Scientist: How does a small helical binder cover exposed leucine and tryptophan side chains while also accommodating the arginines and other charged groups around them? That is the problem at this site on a DUF3052 domain-containing protein from the Parcubacteria group.

The target sequence is: MNKSNLNNLLKKLYCKNQKEIFVFNAPREFLSVLWDIGKIVKVKRTVQGDERINFALVFVRTSKEVEKHAVILEKNSEKGAIVWFAYPKKSSKTYTSELSQEKGWESLNSIGYQIVSLISIDNDWTAMRFKKEQERQ

The starting minibinder, of 94 residues, is: NKAEKKLARKAKIAVRKSKAAKFPAKKRKDVYVETFLIMSEILEAQGQTVNDLTEEEFQEMFDFALNQAILAYDTGNFDAEELESKYAELKALL

Folding the sequences together gives this model.
């Protein structure tokens, strides 16, 4: 990804001055983007023990994967953390998904997360931002 | 093609010199193939081939890709059929 496109993506994600960011379950082709991001900010792919998450980007294709990461967020997320879930676009030629803008988010909703915005990452992935109900105000 | 063959050979040699050298044979094979695929994706996304890399740049990209491949193997986040098919292709290429 060229520098201009990378900078635009990071701005859309509100990735600016974080000491580190967490990126979970990224597909192989996104690792080239993580290679570039890693030159700017520390990227972690797993959370250890009681580490605190202040920024998460989670790639998901199934409601089970959403549930798995909702558990991680409930345990490790800081108040006010920036939380993105990326899912395949219907137009993706590479990926299929059970998820859509409206479907598959019940496990996040059940712990108080609601959608507040969305962006396009690339031709294959949409990212939705989630906030806990009390943080949306 | 020549660049793909060179990447496959250099990655195989690098795996033998890395922490992956002591993995069980099945894990080492899967990690090798996944490492190759990750490096291929990075190079393709940048419009480059392995010929465009200095030795230092190769080693940095390899170390990154190897760590991601080990994570994929350890968490089961890889396509076993894809890796098996690709391994056969790489053997035939080398």
């Amino acid at each position: 990804m060229n520098k201009s496109n990378l900078n635009n993506l990071l701005k859309k994600l509100y990735c600016k001055n974080q000491k580190e960011i967490f990126v979970f379950n990224a597909p192989r082709e996104f690792l080239s983007v993580l290679w570039d991001i890693g030159k700017i900010v520390k990227v972690k792919r797993t959370v250890q023990g009681d580490e605190r998450i202040n920024f998460a980007l989670v790639f998901v294709r199934t409601s089970k994967e959403v549930e798995k990461h909702a558990v991680i967020l409930e345990k490790n997320s800081e108040k006010g953390a920036i939380v993105w879930f990326a899912y395949p676009k219907k137009s993706s030629k590479t990926y299929t998904s059970e998820l859509s803008q409206e479907k598959g988010w019940e496990s996040l909703n059940s712990i108080g997360y609601q959608i507040v915005s969305l962006i396009s990452i690339d031709n294959d992935w949409t990212a939705m931002r989630f906030k806990k109900e009390q943080e949306r105000q | 093609n020549k660049a793909e063959k060179k990447l496959a050979r250099k990655a195989k040699i690098a795996v033998r010199k890395s922490k992956a050298a002591k993995f069980p044979a099945k894990k080492r094979k899967d990690v090798y193939v996944e490492t190759f695929l990750i490096m291929s994706e990075i190079l393709e996304a940048q419009g480059q081939t392995v010929n465009d890399l200095t030795e230092e740049e190769f080693q940095e990209m390899f170390d990154f890709a190897l760590n991601q491949a080990i994570l994929a193997y350890d968490t089961g986040n890889f396509d076993a059929e894809e890796l098996e098919s690709k391994y056969a292709e790489l053997k035939a290429l080398l």

Colleague: Every structure and outcome here is a computed prediction, with nothing measured. Initially, binder helix 2 lies against target Arg28, Glu29, Leu31, Ser32 and Trp35, helix 3 covers target Leu31, Leu34, Trp35 and Arg45, and helix 4 reaches target Arg28. Each mutant is built on, and compared with, the best design so far, the incumbent.

Scientist: What does L83F do, in binder helix 4?

Colleague: It is expected to hurt. Binder Leu83 grazes target Arg28, whereas phenylalanine finds no lasting contact. That arginine also trades its salt bridge with binder Glu82 for one with binder Glu41, so the ring may disturb its neighbours.

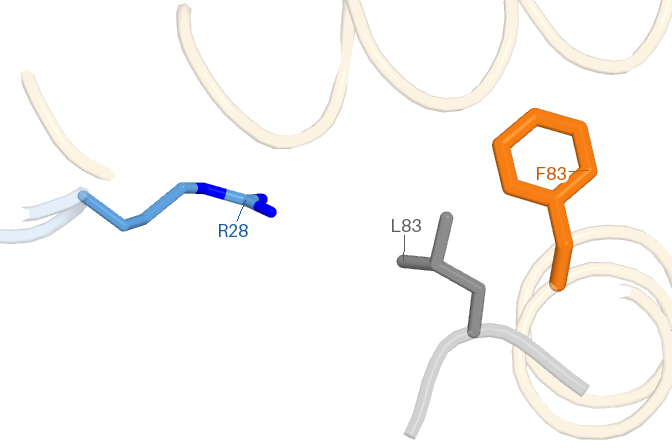
L83F is shown beside target Arg28, with the old side chain gray, the new one orange and the target residue blue. These views use one predicted model apiece and draw its polar contacts as dashes; some don't hold up in repeat predictions, and the text doesn't count them.

Scientist: And I38A, in helix 2?

Colleague: Predicted affinity is about the same. Binder Ile38 rests against target Arg28 and Leu31, which alanine hardly reaches. That packing seems dispensable, but the incumbent stays.

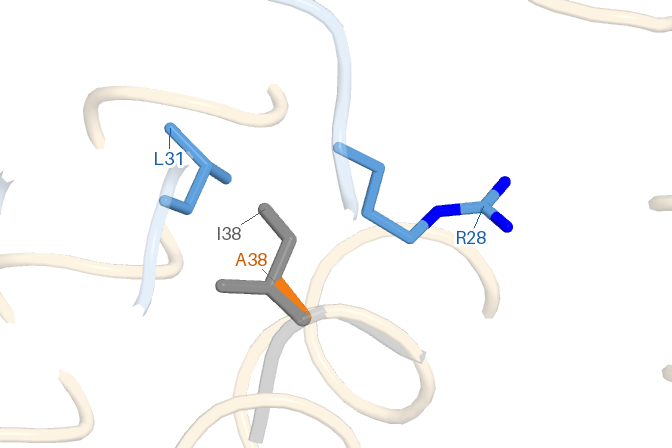
I38A is shown with target Arg28 and Leu31.

Scientist: What about A45L, further along that helix?

Colleague: Predicted affinity decreases sharply. Binder Ala45 only brushes target Met1 and Ser32, while leucine presses against the serine. A branched, greasy group may be a poor neighbour for that hydroxyl.

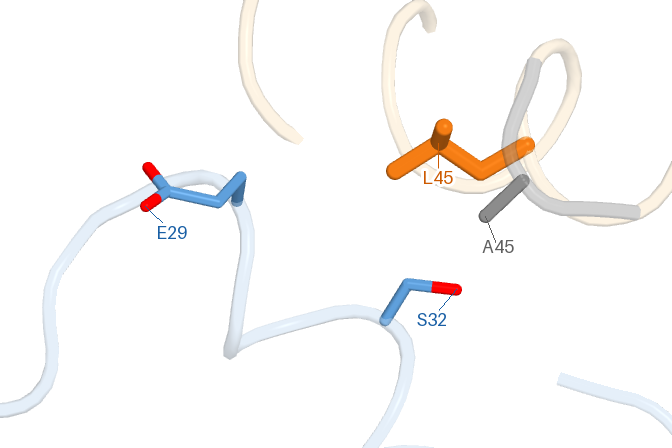
A45L appears with target Glu29 and Ser32.

Scientist: How does L71F fare, in helix 3?

Colleague: It is predicted to diminish binding greatly. Binder Leu71 lies against target Arg45, and phenylalanine extends that contact to target Asn25 and Thr46. Perhaps the rigid ring fits this polar patch badly, despite touching more of it.

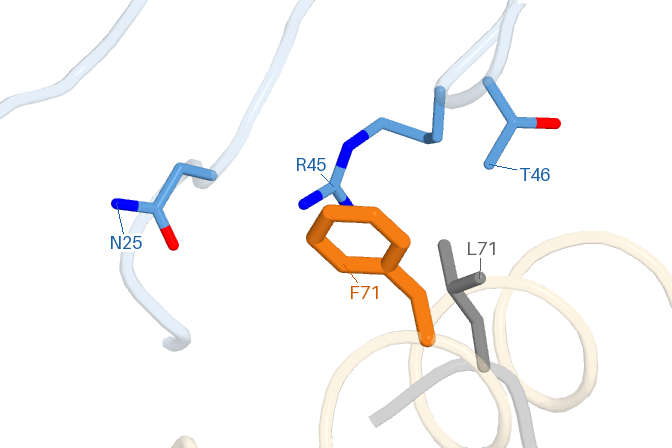
L71F is drawn with target Asn25, Arg45 and Thr46.

Scientist: What happens with L37I, in helix 2?

Colleague: Predicted affinity is lower. Binder Leu37 supports target Arg28, but isoleucine, which branches nearer the backbone, scarcely meets it. The arginine again swaps binder Glu82 for Glu41 as a salt-bridge partner. Since the two side chains are isomers, shape probably matters here.

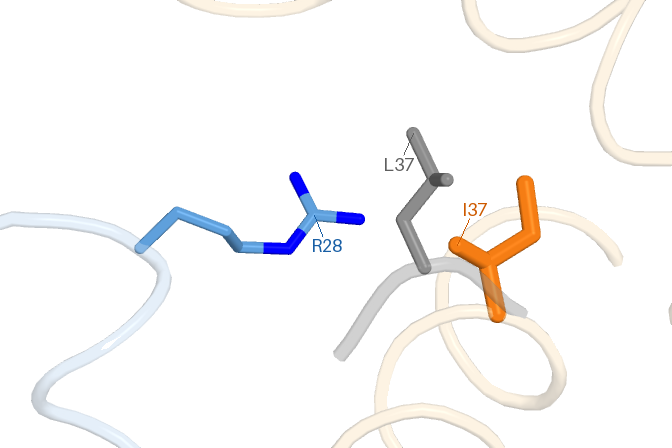
L37I is shown with target Arg28.

Scientist: And L94Q, at the binder's C-terminus?

Colleague: It is expected to help, and this mutant becomes the incumbent. Neither leucine nor glutamine keeps any contact with the target, so the contacts do not explain the gain.

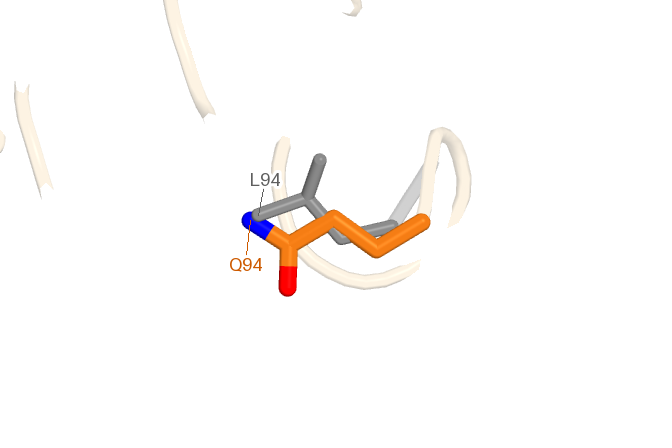
L94Q is shown with no target residue close enough to draw.

Scientist: With Gln94 carried forward, what does E41Q do in helix 2?

Colleague: Predicted affinity hardly moves, and the edit is dropped. Binder Glu41 sits against target Arg28 and Glu29, while glutamine only skims those two and Ser32. Neither the charge nor the closer packing appears essential.

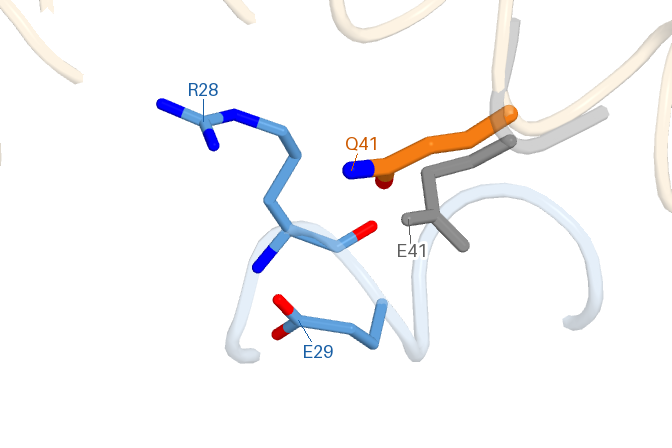
E41Q appears with target Arg28 and Glu29.

Scientist: What about N77L, in a binder loop, together with E82W in helix 4?

Colleague: The pair is expected to hurt badly. Leucine gives up binder Asn77's hydrogen bond to target Asn25, and tryptophan replaces binder Glu82's salt bridge to target Arg28 with simple packing. Two polar interactions vanish at once, so this mutant alone cannot apportion the blame.

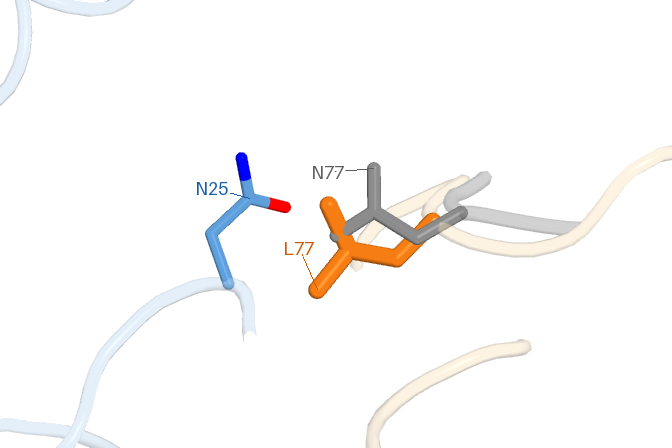
N77L is drawn with target Asn25.

Scientist: And Q46V in helix 2, combined with L83N in helix 4?

Colleague: Predicted affinity is far lower. Valine loses binder Gln46's faint contact with target Trp35 and Asp36, while binder Asn83 grazes target Arg28 much as leucine does. Such small contact changes leave the size of the loss unexplained, and either edit could be responsible.

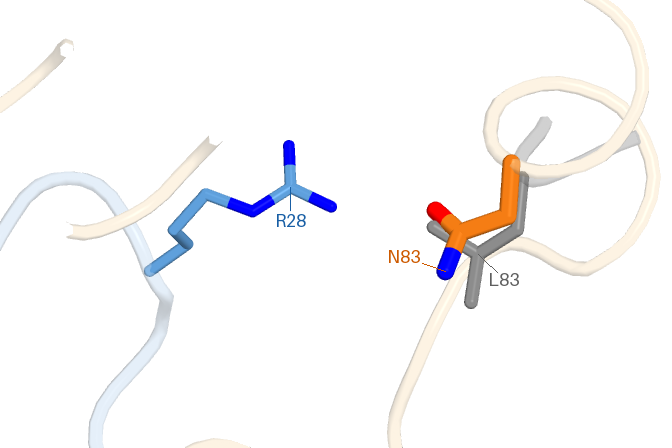
L83N is shown with target Arg28.

Scientist: How does M61F, in helix 3, do alongside E82Y?

Colleague: Together they are predicted to diminish binding. Phenylalanine lies on target Trp35 as binder Met61 does, but tyrosine forfeits the salt bridge to target Arg28 and holds no other contact. Neighbours shift too: binder Glu41 pairs with that arginine, and binder Glu60 leaves the tryptophan. Losing Glu82 is a plausible cause, though it is not isolated.

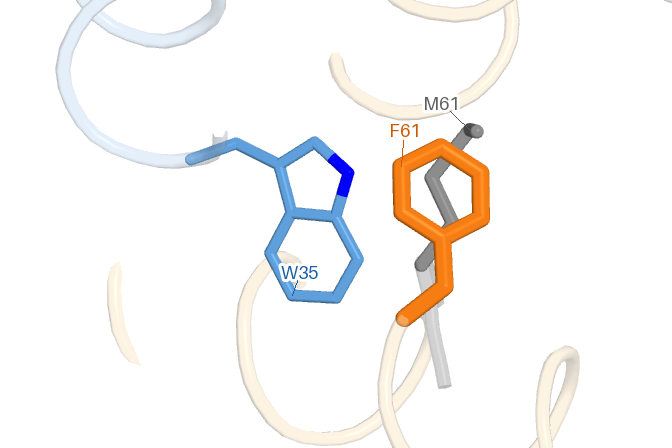
M61F appears with target Trp35.

Scientist: What does A45K do, back in helix 2?

Colleague: Predicted affinity is essentially unchanged, so alanine stays. Lysine settles against target Ser32, which alanine only brushes, and binder Glu41 slips off target Arg28. Size alone therefore seems not to explain the leucine result. A flexible chain with a charged tip may be easier to accommodate at this polar spot.

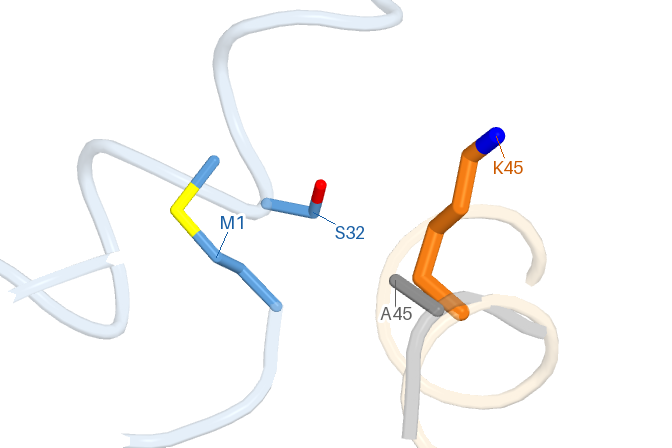
A45K is drawn with target Met1 and Ser32.

Scientist: And L71R, in helix 3?

Colleague: Predicted affinity decreases steeply. The new arginine keeps leucine's contact with target Arg45 and adds target Thr46, but brings two positive charges close together. Repulsion probably contributes. Since neutral phenylalanine also fares badly, the position may need leucine's compact shape too.

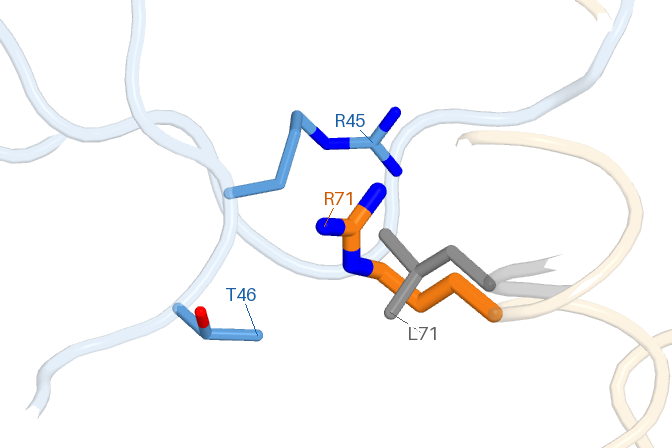
L71R is shown with target Arg45 and Thr46.

Scientist: What comes of pairing E41F with M61F?

Colleague: That mutant is expected to hurt a great deal. Binder Phe41 hardly reaches target Arg28 and loses glutamate's contact with target Glu29. Binder Phe61 stays on target Trp35, but the incumbent's salt bridge from binder Glu60 to target Lys39 disappears. Both mutants containing M61F lose ground, yet neither tests it alone.

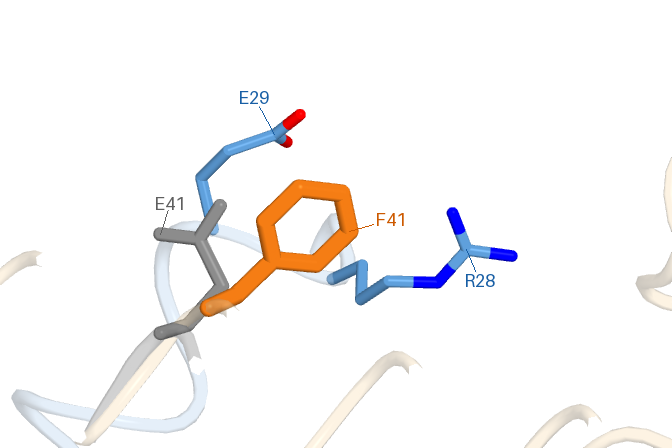
E41F appears with target Arg28 and Glu29.

Scientist: What about the loop edit N77L by itself?

Colleague: Predicted affinity stays about level, and the incumbent remains. Leucine rests against target Asn25 in place of the hydrogen bond, apparently an even trade. This points to E82W, alone or in combination, as the source of that earlier pair's large loss.

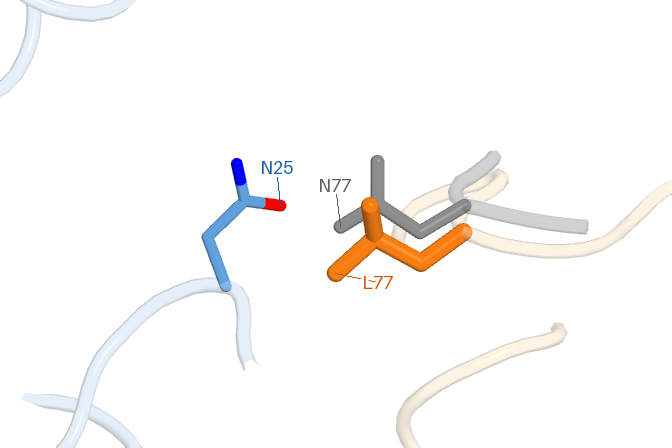
N77L is shown beside target Asn25.

Scientist: How does Q46H fare, in helix 2?

Colleague: It is predicted to boost binding, and joins Gln94 in the incumbent. Where glutamine only skims target Trp35 and Asp36, histidine forms a hydrogen bond to the aspartate. Glutamine makes that bond in several losing mutants, so the bond alone guarantees nothing, but the less flexible histidine may present its donor more consistently.

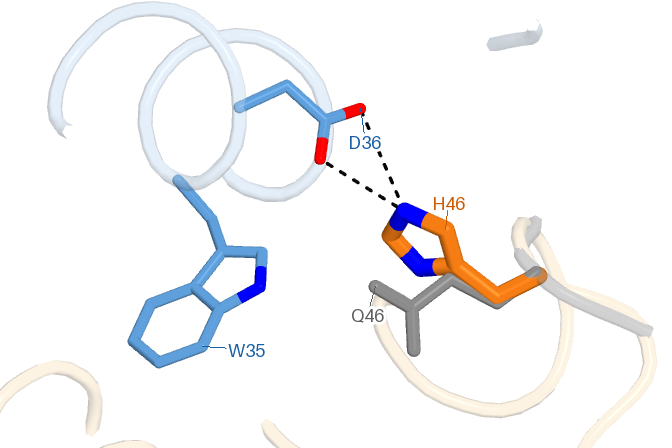
Q46H is drawn with target Trp35 and Asp36.

Scientist: And Q68F, in helix 3?

Colleague: Predicted affinity is lower. Binder Gln68 both leans on target Leu31 and hydrogen-bonds to target Arg45. Phenylalanine touches both and adds target Leu34, but cannot make the bond. The extra nonpolar contact apparently fails to compensate for leaving the arginine without that polar partner.

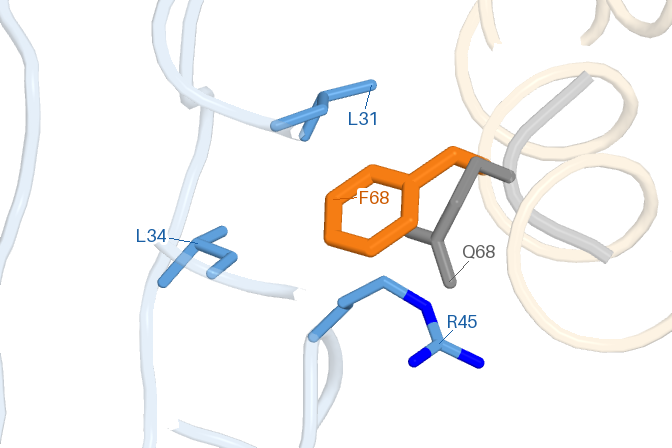
Q68F appears with target Leu31, Leu34 and Arg45.

Scientist: What does F78Y do, in the binder loop?

Colleague: It is expected to make little difference and is not kept. Neither ring stays in touch with the target, so the added hydroxyl has no evident partner there.

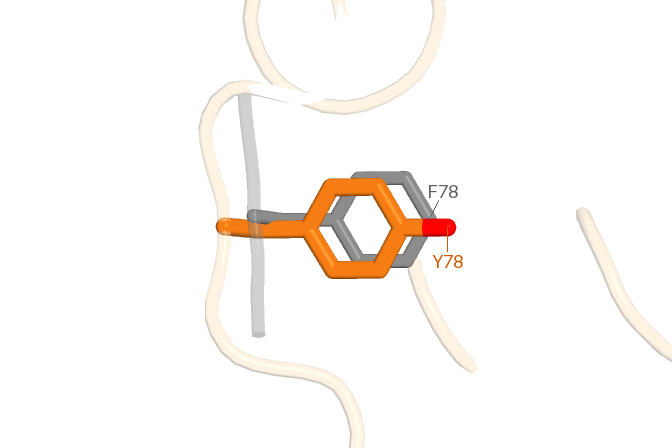
F78Y is shown with no target residue near enough to draw.

Scientist: What about E41G in helix 2 with Q68E in helix 3?

Colleague: Predicted affinity increases, and both edits enter the incumbent. Binder Glu68 still rests on target Leu31 and now forms a salt bridge with target Arg45, where glutamine offers a hydrogen bond. Binder Gly41 gives up the packing against target Arg28 and Glu29, and just brushes Ser32. The new charge pair is an appealing explanation, but neither edit is tested alone.

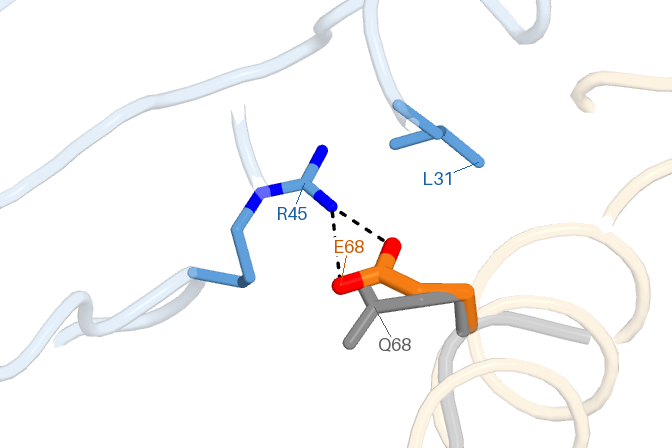
Q68E is drawn with target Leu31 and Arg45.

Scientist: And E34L, in helix 2?

Colleague: Predicted affinity is much the same, so glutamate stays. Binder Glu34's salt bridge to target Arg28 gives way to a glancing contact from leucine. Apparently not every salt bridge is needed.

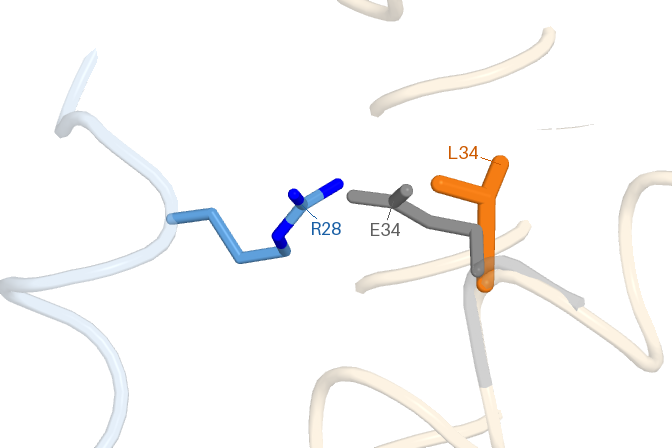
E34L is shown with target Arg28.

Scientist: Which design is best overall?

Colleague: The one carrying E41G, Q46H, Q68E and L94Q. Its predicted affinity is far higher than the starting design's, and its interface is modelled with confidence.

Its sequence is: NKAEKKLARKAKIAVRKSKAAKFPAKKRKDVYVETFLIMSGILEAHGQTVNDLTEEEFQEMFDFALNEAILAYDTGNFDAEELESKYAELKALQ

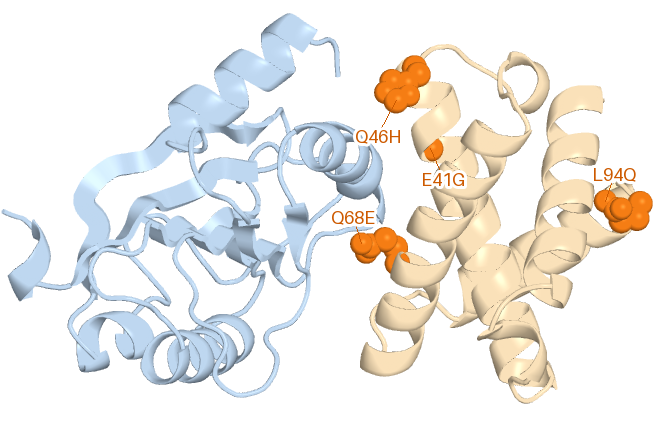
The whole final complex is shown with the target pale blue, the binder pale orange and the side chains that differ from the start as orange spheres.

Scientist: So what does this target want from a binder?

Colleague: The predictions favor a nonpolar centre bordered by well-matched polar groups. Binder Ile38, Ile42, Met61 and Phe64 cover the patch formed by target Leu31, Leu34 and Trp35. Ile38 can shrink to alanine, and the roles of Ile42 and Phe64 rest on modelled contacts alone.

At target Arg45, they favor leucine at binder position 71 and a hydrogen-bond acceptor at 68, which is glutamate in the best design. At target Arg28, they favor binder Leu37, Leu83 and probably the carboxylate of Glu82, while binder Glu34 and Glu41 can be replaced. Target Asp36 suits a donor such as binder His46. Binder Glu60 pairs with target Lys39, and binder Asn77 bonds to target Asn25, though leucine serves about as well there.

The predictions argue against phenylalanine at binder positions 68, 71 and 83, arginine at 71, isoleucine at 37, leucine at 45, and probably aromatic replacements for Glu82. Touching more of this surface is no assurance of higher predicted affinity: the side chain's shape and polarity need to suit the target residue it meets.